# Antibody Fv mutations against a PemK/MazF family toxin

The target is a type II toxin-antitoxin system PemK/MazF family toxin from Bacilli, possibly a single domain of it.

Target sequence: MSSNSQFIGELRTSRFKYFDVKTNKLAFKSRPVLIVGCEKEVGPCDFTVLPVSTISNPANIIPDFDIFISMQEFPTLNLSRDSYCRTSKVSTVHSKDVGTKKIATLKDIYPELYHEIQTKFNLFSNSLF

Starting Fv: VH: QVQLQESGGDLVKPGGSLRLSCAASGFTDDKSSSNWVRQAPGKGLEWLSSIGWDGKNKNYADSVKGRFTISRDNAKNSLYLQMNSLRAEDTAVYYCARKDLTGGIFYGLAYWGQGTLVTVSS VL: QSALTQPPSASGSPGQSVTISCTGTSSDISRFSYVSWYQQHPGKAPKLMIYEVSKRPSGVPDRFSGSKSGNTASLTVSGLQAEDEADYFCSSRLRYFVPVFGGGTKLTVL

Predicted structure:
């Protein structure tokens, strides 16, 4: 059994189920996420993730917590679009909903960026409560 | 104490080559990218090149692309700039500079060496 | 090429305040949260005075302050002292690994 902590620092897709009220059916959408934590070491679990997504309206950018990731500067992250790592938009996803194909091991290939992400998340978390 | 020290600046004829070094000390647990910045006499600052911690993510200003090569040796805490096909306009003080990741400074060069002078003249 | 425009000079008398501007192009609006300022005395290396628009590194006095409005960042030096006479450079992040510098402003203390 591989350890769930091996996923920490990886960029992967995660699918999200939602109910589409227009079609009255369950649907899926996928987005890149950075995995930053796991619930337990072995077996199916929840992962703690940060979304890596576009921000189409510039007014929605949160400068203290949104980290711009250019495809040109970070080509080996294999992103299809210029994106933001949104360190204040932390969520959980179940490991079953995380894609089996690794996009990149961001922690290893861009350790400076990973350190910035961790620092910005810690600043955000310290502002809670 | 965090310190950066450049060396290897010299007088070189046009078309010549020179290798600059930057020794770093006191950067425990700080895996920041490293930078070369130059300043021609009486002029402003010009960023030249950067290299990521892994030694593979290299970036160059257009003014030096193809002539200069940045490298690093993390075991020796050293940064290098190999300069080939030198021109008179490459005459400048050359600085190495770094961010301060441990101190949370990601969008500024917190640490600078004192510079090493390169003169390209006949 | 620098995308950041600074006035070539500024001046003030001791005790006064002086503001130095740094204007980016419209393409840099989302990136101006990454503005930094450097002080450089003759023959010395640059010193980081301000990062992320308005933050001061440890050891920089609070009479140095930074702000931004639209595409323009500003460095304000209040309580001007003789040792503040120096060149001041703004910088922004064009890309994550690629800073760009303004042309510099020579601050004279009268």
């Amino acid at each position: 059994m591989s350890s769930n902590s091996q996923f920490i620092g990886e960029l992967r897709t995660s699918r999200f189920k939602y109910f589409d009220v227009k079609t009255n059916k369950l649907a899926f959408k996928s987005r890149p996420v950075l995995i930053v934590g796991c619930e337990k070491e072995v077996g199916p679990c929840d992962f703690t993730v940060l979304p890596v997504s576009t921000i189409s309206n510039p007014a929605n950018i949160i400068p203290d917590f949104d980290i711009f990731i250019s495809m040109q500067e970070f080509p080996t992250l294999n992103l299809s679009r210029d994106s933001y790592c949104r360190t204040s938009k932390v969520s959980t996803v179940h490991s079953k909903d995380v894609g089996t194909k690794k996009i990149a091991t961001l922690k290893d290939i861009y350790p400076e960026l990973y350190h910035e992400i961790q620092t910005k998340f810690n600043l955000f978390s310290n502002s809670l409560f | 104490q965090v310190q950066l020290q450049e060396s290897g600046g010299d007088l070189v004829k046009p078309g010549g080559s020179l290798r600059l070094s930057c020794a770093a000390s006191g950067f425990t647990d700080d895996k920041s990218s490293s930078n070369w910045v130059r300043q021609a006499p009486g002029k402003g600052l010009e960023w030249l090149s950067s290299i990521g911690w892994d030694g593979k993510n290299k970036n160059y200003a257009d003014s030096v692309k193809g002539r200069f090569t940045i490298s690093r040796d993390n075991a020796k805490n050293s940064l290098y700039l190999q300069m080939n096909s030198l021109r008179a306009e490459d005459t400048a003080v050359y600085y190495c500079a770094r961010k301060d990741l441990t101190g949370g400074i990601f969008y500024g060069l917190a640490y600078w060496g004192q510079g090493t002078l390169v003169t390209v003249s006949s | 090429q620098s995308a950041l425009t600074q006035p070539p000079s500024a001046s003030g008398s001791p005790g006064q305040s002086v503001t130095i501007s740094c204007t980016g192009t419209s393409s840099d609006i989302s990136r101006f949260s990454y503005v930094s300022w450097y002080q450089q005395h003759p023959g010395k290396a640059p010193k980081l005075m301000i990062y992320e628009v308005s933050k001061r590194p440890s050891g920089v006095p609070d009479r140095f302050s930074g702000s931004k409005s639209g595409n323009t960042a500003s460095l304000t030096v209040s309580g001007l002292q003789a040792e503040d006479e120096a060149d001041y450079f703004c910088s922004s992040r064009l890309r994550y690994f690629v800073p760009v510098f303004g042309g510099g402003t020579k601050l004279t203390v009268l």

All structures and binding outcomes here are computed, not measured. Numbering is sequential along each chain, and residues without a VH or VL label belong to the target.

The starting Fv sits against a target helix. VH Ser33 and VH Lys99 engage Glu112, VH Tyr107 hydrogen-bonds to Glu116, and VL Glu52 pairs with Lys120. VL Tyr96 and VL Phe97 reach across to Glu73 and Phe74.

## Trial 1

VH p.Ser33Gly + VH p.Thr102Asp + VH p.Tyr107Ile + VL p.Tyr96Leu alters four sites. VH Ser33 hydrogen-bonds to Glu112, VH Thr102 grazes His115, and both tyrosines hydrogen-bond to Glu116.

The modelled interaction gets much weaker, with no reliable pose. Losing hydroxyl partners for the helix glutamates is a plausible cause, though no single mutation can be blamed.

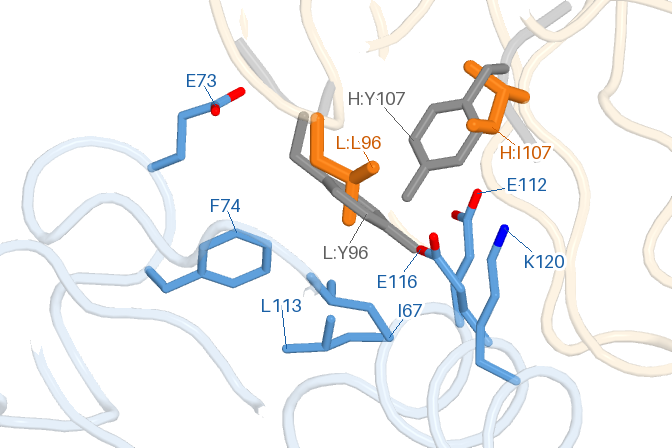
VL p.Tyr96Leu and VH p.Tyr107Ile, overlaid on the earlier pose near Glu112 and Glu116, with old side chains gray, new ones orange and target residues blue. These views use one predicted model apiece and draw its polar contacts as dashes; the text follows the consensus of the predictions, so the two can differ.

## Trial 2

In VH p.Asp54Leu + VL p.Val98Asp, the CDR-H2 aspartate only brushes Ile109, and the CDR-L3 valine has no stable contact.

The pair is computed to be strongly unfavorable, and placement becomes uncertain. Such sparse contacts do not explain the loss.

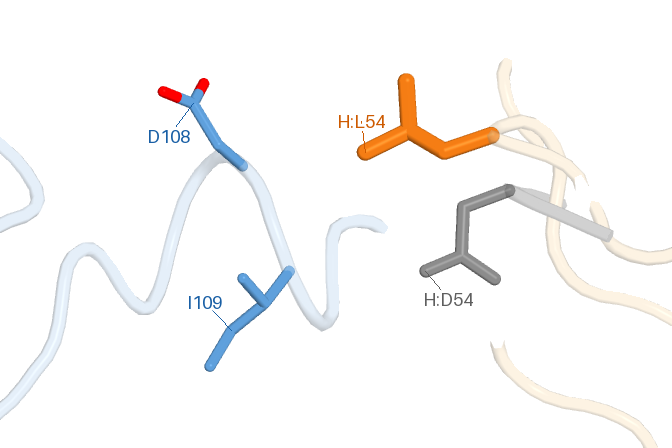
VH p.Asp54Leu with Asp108 and Ile109.

## Trial 3

VL p.Tyr96Lys replaces a CDR-L3 ring that lies against Phe74, Glu112 and Leu113. This tyrosine also hydrogen-bonds to Glu116 and, through its backbone, to Glu73.

The modelled interaction gets weaker, and no dependable pose emerges. Despite the acidic surroundings, a flexible cation apparently cannot replace a ring that both fills space and donates a hydrogen bond.

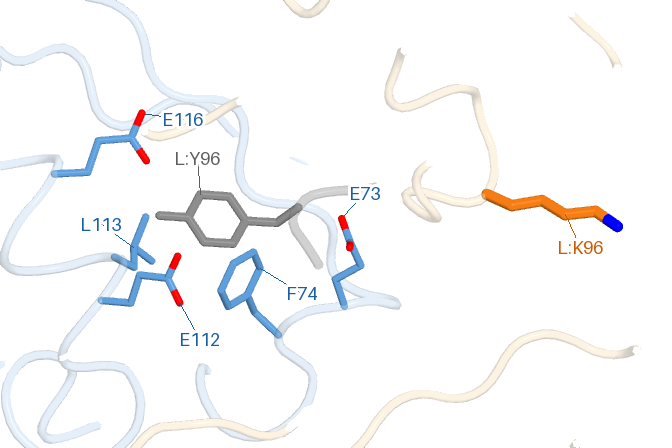
VL p.Tyr96Lys, overlaid on the earlier pose among Phe74, Glu112, Leu113 and Glu116.

## Trial 4

VL p.Pro99Phe changes a CDR-L3 proline with no lasting target contact.

The mutation is computed to be favorable and gives the new running best. VL Phe99 makes no steady contact either, but VL Arg93 gains a salt bridge to Glu116 and VH Lys31 meets Pro111. The effect is probably indirect, perhaps through loop shape.

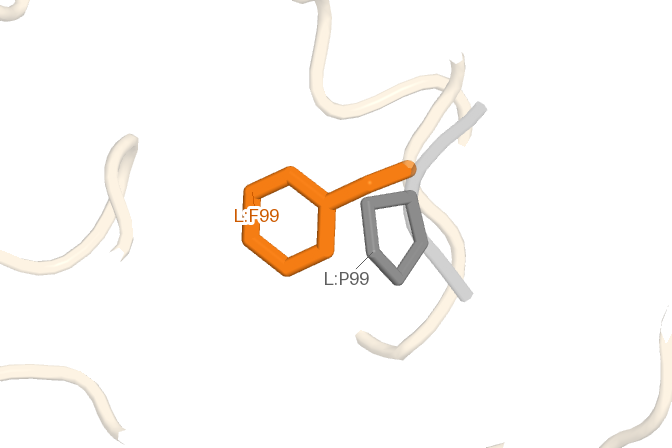
VL p.Pro99Phe, with no target residue near enough to draw.

## Trial 5

Next comes VH p.Leu101Ala + VL p.Tyr34Phe + VL p.Tyr96Asp + VL p.Val98Phe. VH Leu101 rests on Glu112 and His115, and VL Tyr34 hydrogen-bonds to the Pro63 backbone. VL Tyr96 spans Phe74 and the helix, while VL Val98 skims Glu73.

Much weaker binding is predicted, without a credible pose. The set removes packing and hydroxyls and puts a carboxylate among glutamates, any of which could contribute.

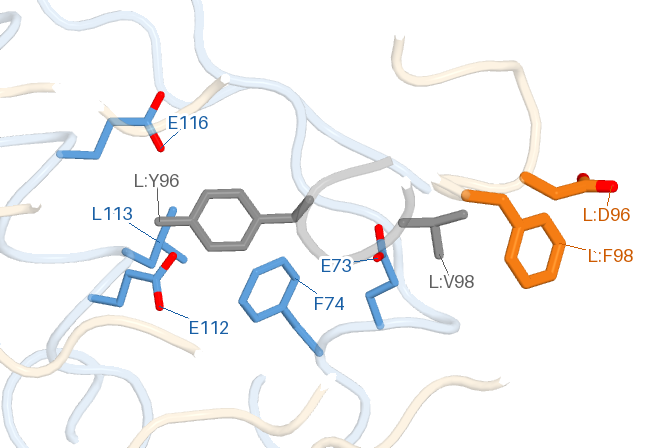
VL p.Tyr96Asp and VL p.Val98Phe, overlaid on the earlier pose near Glu73, Phe74 and Glu112.

## Trial 6

VH p.Asn57Thr + VL p.Arg95Leu changes two neighbors of Glu73. The asparagine hydrogen-bonds to its backbone, and the arginine leans against it.

The modelled interaction is essentially unchanged, so neither mutation is kept. VH Thr57 just reaches Tyr110, and VL Phe32 loses Phe68. VL Leu95 still contacts Glu73, suggesting that this contact needs no positive charge.

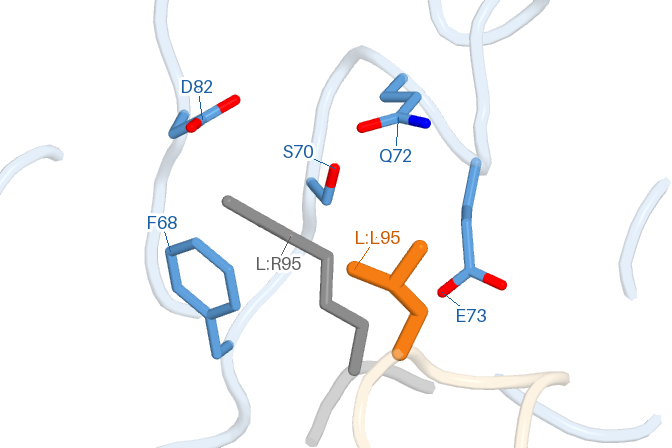
VL p.Arg95Leu with Phe68, Ser70 and Glu73.

## Trial 7

VH p.Lys31Ile + VL p.Ser33Tyr edits both CDR1 loops. The lysine lies on Pro111, and the serine has no regular partner.

The modelled interaction gets stronger, and both mutations join the running best. VH Ile31 keeps Pro111, while VL Tyr33 covers Ile61 and Pro63 in a target loop. VH Trp53 and VL Tyr34 gain hydrogen bonds to the Ile109 and Asp66 backbones. VL Arg31 replaces VL Phe32 on Phe68, and VH Leu101 loses packing on His115. Better nonpolar coverage may explain the gain, but neither mutation is isolated.

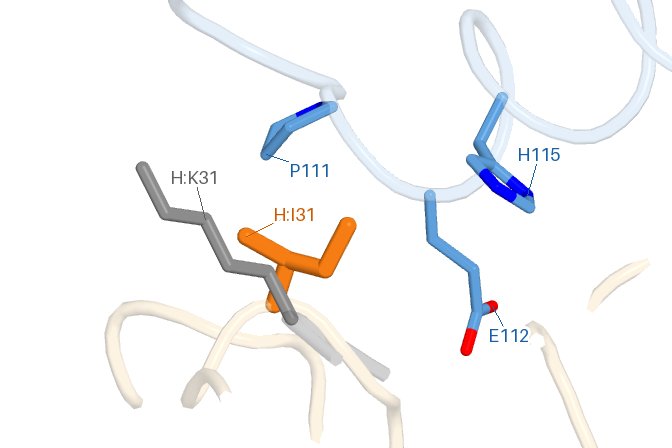
VH p.Lys31Ile with Pro111, Glu112 and His115.

## Trial 8

This trial combines VL p.Ile29Val + VL p.Ser30Arg + VL p.Arg31Ile + VL p.Arg95Leu. The first two sites lack steady contacts, while the old arginines touch Phe68 and Glu73, respectively.

Computed to be favorable, the set becomes the running best. VL Arg30 takes over Phe68 as VL Ile31 lets go, VL Val29 grazes Pro58, and VL Leu95 touches both Phe68 and Glu73. Fuller burial of Phe68, an aromatic on a target strand, may help, though the credit belongs to the group.

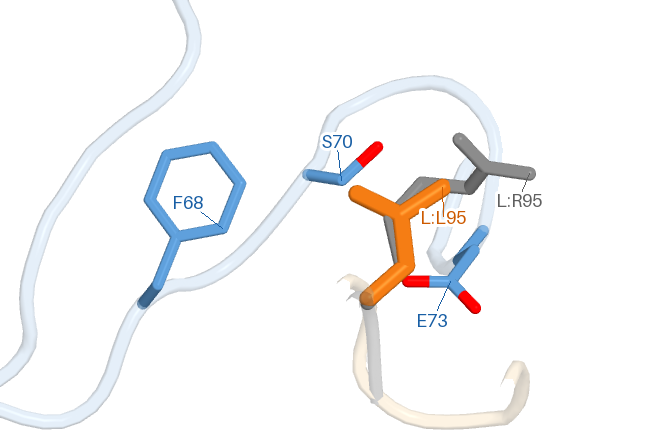
VL p.Arg95Leu with Phe68, Ser70 and Glu73.

## Trial 9

VH p.Phe106His + VL p.Tyr33Leu + VL p.Tyr34Leu + VL p.Phe97Asn replaces four aromatics. VH Phe106 covers His115, Glu116 and Thr119, and VL Phe97 covers Glu73 and Phe74. Both tyrosines contact Pro63, with VL Tyr34 also hydrogen-bonding to the target backbone.

The modelled interaction gets weaker. VH His106 hydrogen-bonds to His115 but loses Thr119, and VL Asn97 retains only its backbone bond to Glu73. The leucines still pack, but VL Tyr34's hydrogen bonds disappear, as does VL Tyr96's bond to Glu116. The smaller side chains probably leave too much of the interface unfilled.

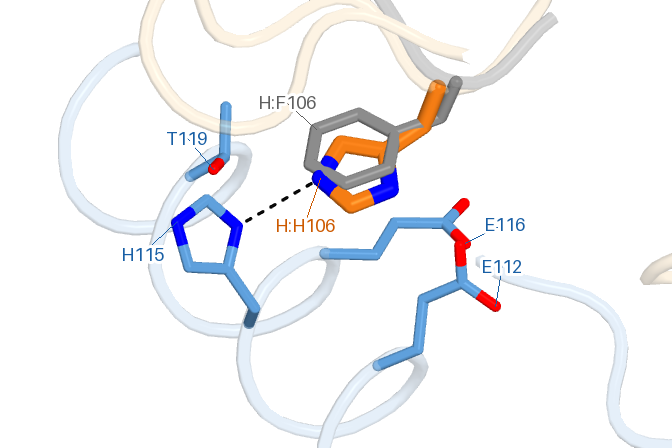
VH p.Phe106His with His115, Glu116 and Thr119.

## Trial 10

With VH p.Ser33Lys + VL p.Lys55Phe, the serine being replaced hydrogen-bonds to Glu112, and the CDR-L2 lysine sits near the like-charged Lys120.

The result is computed to be highly unfavorable, with no trustworthy pose. Both changes look sensible by charge, but lysine may be too long for the serine's place. The phenylalanine could also be responsible.

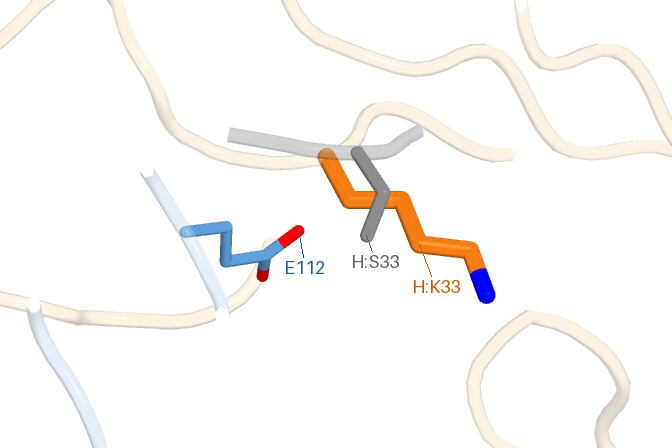
VH p.Ser33Lys with Glu112.

## Trial 11

VH p.Asn57Thr, now alone, removes the CDR-H2 asparagine that hydrogen-bonds to the Glu73 backbone.

Predicted binding stays about level, and the running best stands. Threonine only brushes Glu73 and Tyr110, so the lost bond seems dispensable.

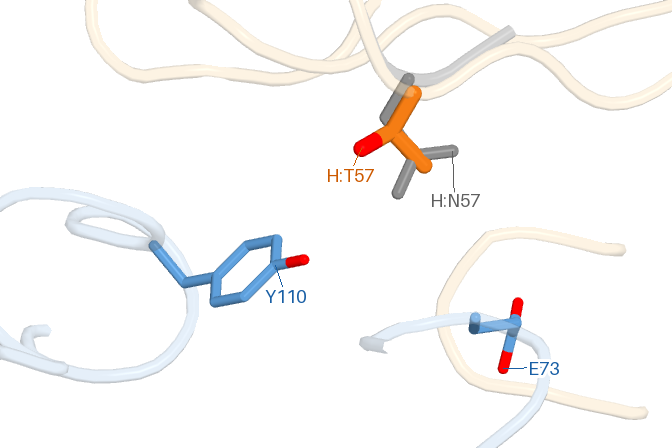
VH p.Asn57Thr with Glu73 and Tyr110.

## Trial 12

VH p.Leu101Ile alters a CDR-H3 leucine that now packs against Glu112 and His115 and bonds to His115 through its backbone.

The mutation is computed to be roughly neutral and is not retained. Isoleucine preserves these contacts, suggesting that either branched shape fits.

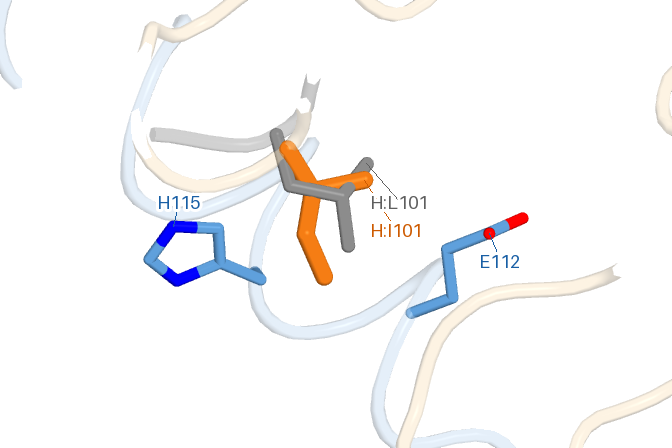
VH p.Leu101Ile with Glu112 and His115.

## Trial 13

VL p.Tyr33His + VL p.Phe97Ile exchanges the rings lying on Ile61 and Pro63 and on Glu73 and Phe74, respectively.

A weaker modelled interaction follows. VL His33 keeps only Pro63, VL Ile97 has no stable contact, and VL Tyr34 loses its hold on Pro63 and Asp66. New contacts from VL Arg93 to Glu73 and VL Tyr96 to Gln72 apparently cannot compensate.

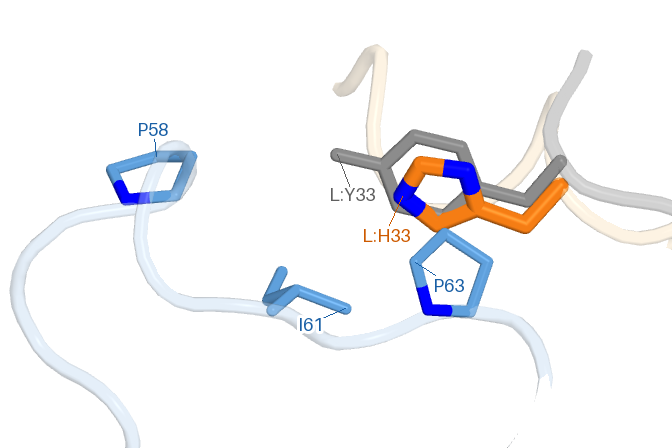
VL p.Tyr33His with Pro58, Ile61 and Pro63.

## Trial 14

VH p.Gly103Ser adds a side chain at a CDR-H3 position with no persistent contact.

The modelled interaction hardly changes, and glycine stays. Serine also finds no steady partner, which probably explains the indifference.

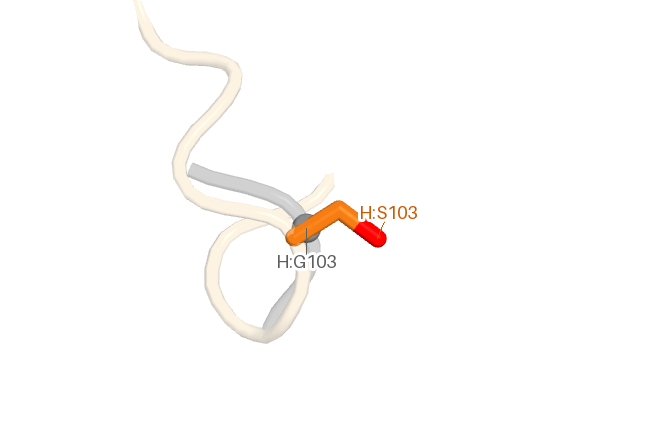
VH p.Gly103Ser, with no target residue near enough to draw.

## The overall best

The best design comes from trial 8 and includes the mutations of trials 4 and 7. Its interface is confidently modelled, and its predicted binding is far stronger than that of the starting Fv.

Final Fv: VH: QVQLQESGGDLVKPGGSLRLSCAASGFTDDISSSNWVRQAPGKGLEWLSSIGWDGKNKNYADSVKGRFTISRDNAKNSLYLQMNSLRAEDTAVYYCARKDLTGGIFYGLAYWGQGTLVTVSS VL: QSALTQPPSASGSPGQSVTISCTGTSSDVRIFYYVSWYQQHPGKAPKLMIYEVSKRPSGVPDRFSGSKSGNTASLTVSGLQAEDEADYFCSSRLLYFVFVFGGGTKLTVL

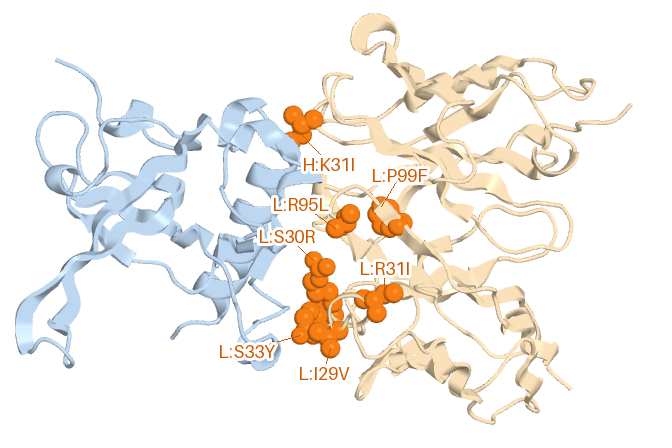
The final complex, with the target pale blue, the binder pale orange and side chains that differ from the start as orange spheres.

## What the target wants

The predictions favor hydroxyls and well-placed cations around the acidic helix: VH Ser33 and VH Lys99 for Glu112, and VH Tyr107 and VL Arg93 for Glu116. Tyrosine at VL 96, linking that helix to Phe74, has the most direct support, since replacing it alone weakens the modelled interaction.

Evidence from combined mutations favors large aromatics at VH 106 and VL 97, tyrosines at VL 33 and 34 by Pro63, and coverage of Phe68 by VL Arg30 and VL Leu95. Phenylalanine at VL 99 appears to help indirectly. VH 101 accepts leucine or isoleucine, and VH 57 and 103 tolerate the small polar replacements tried.

The predictions argue against shrinking the contact aromatics, or trading a fitted side chain for a charged one merely because an opposite charge lies nearby.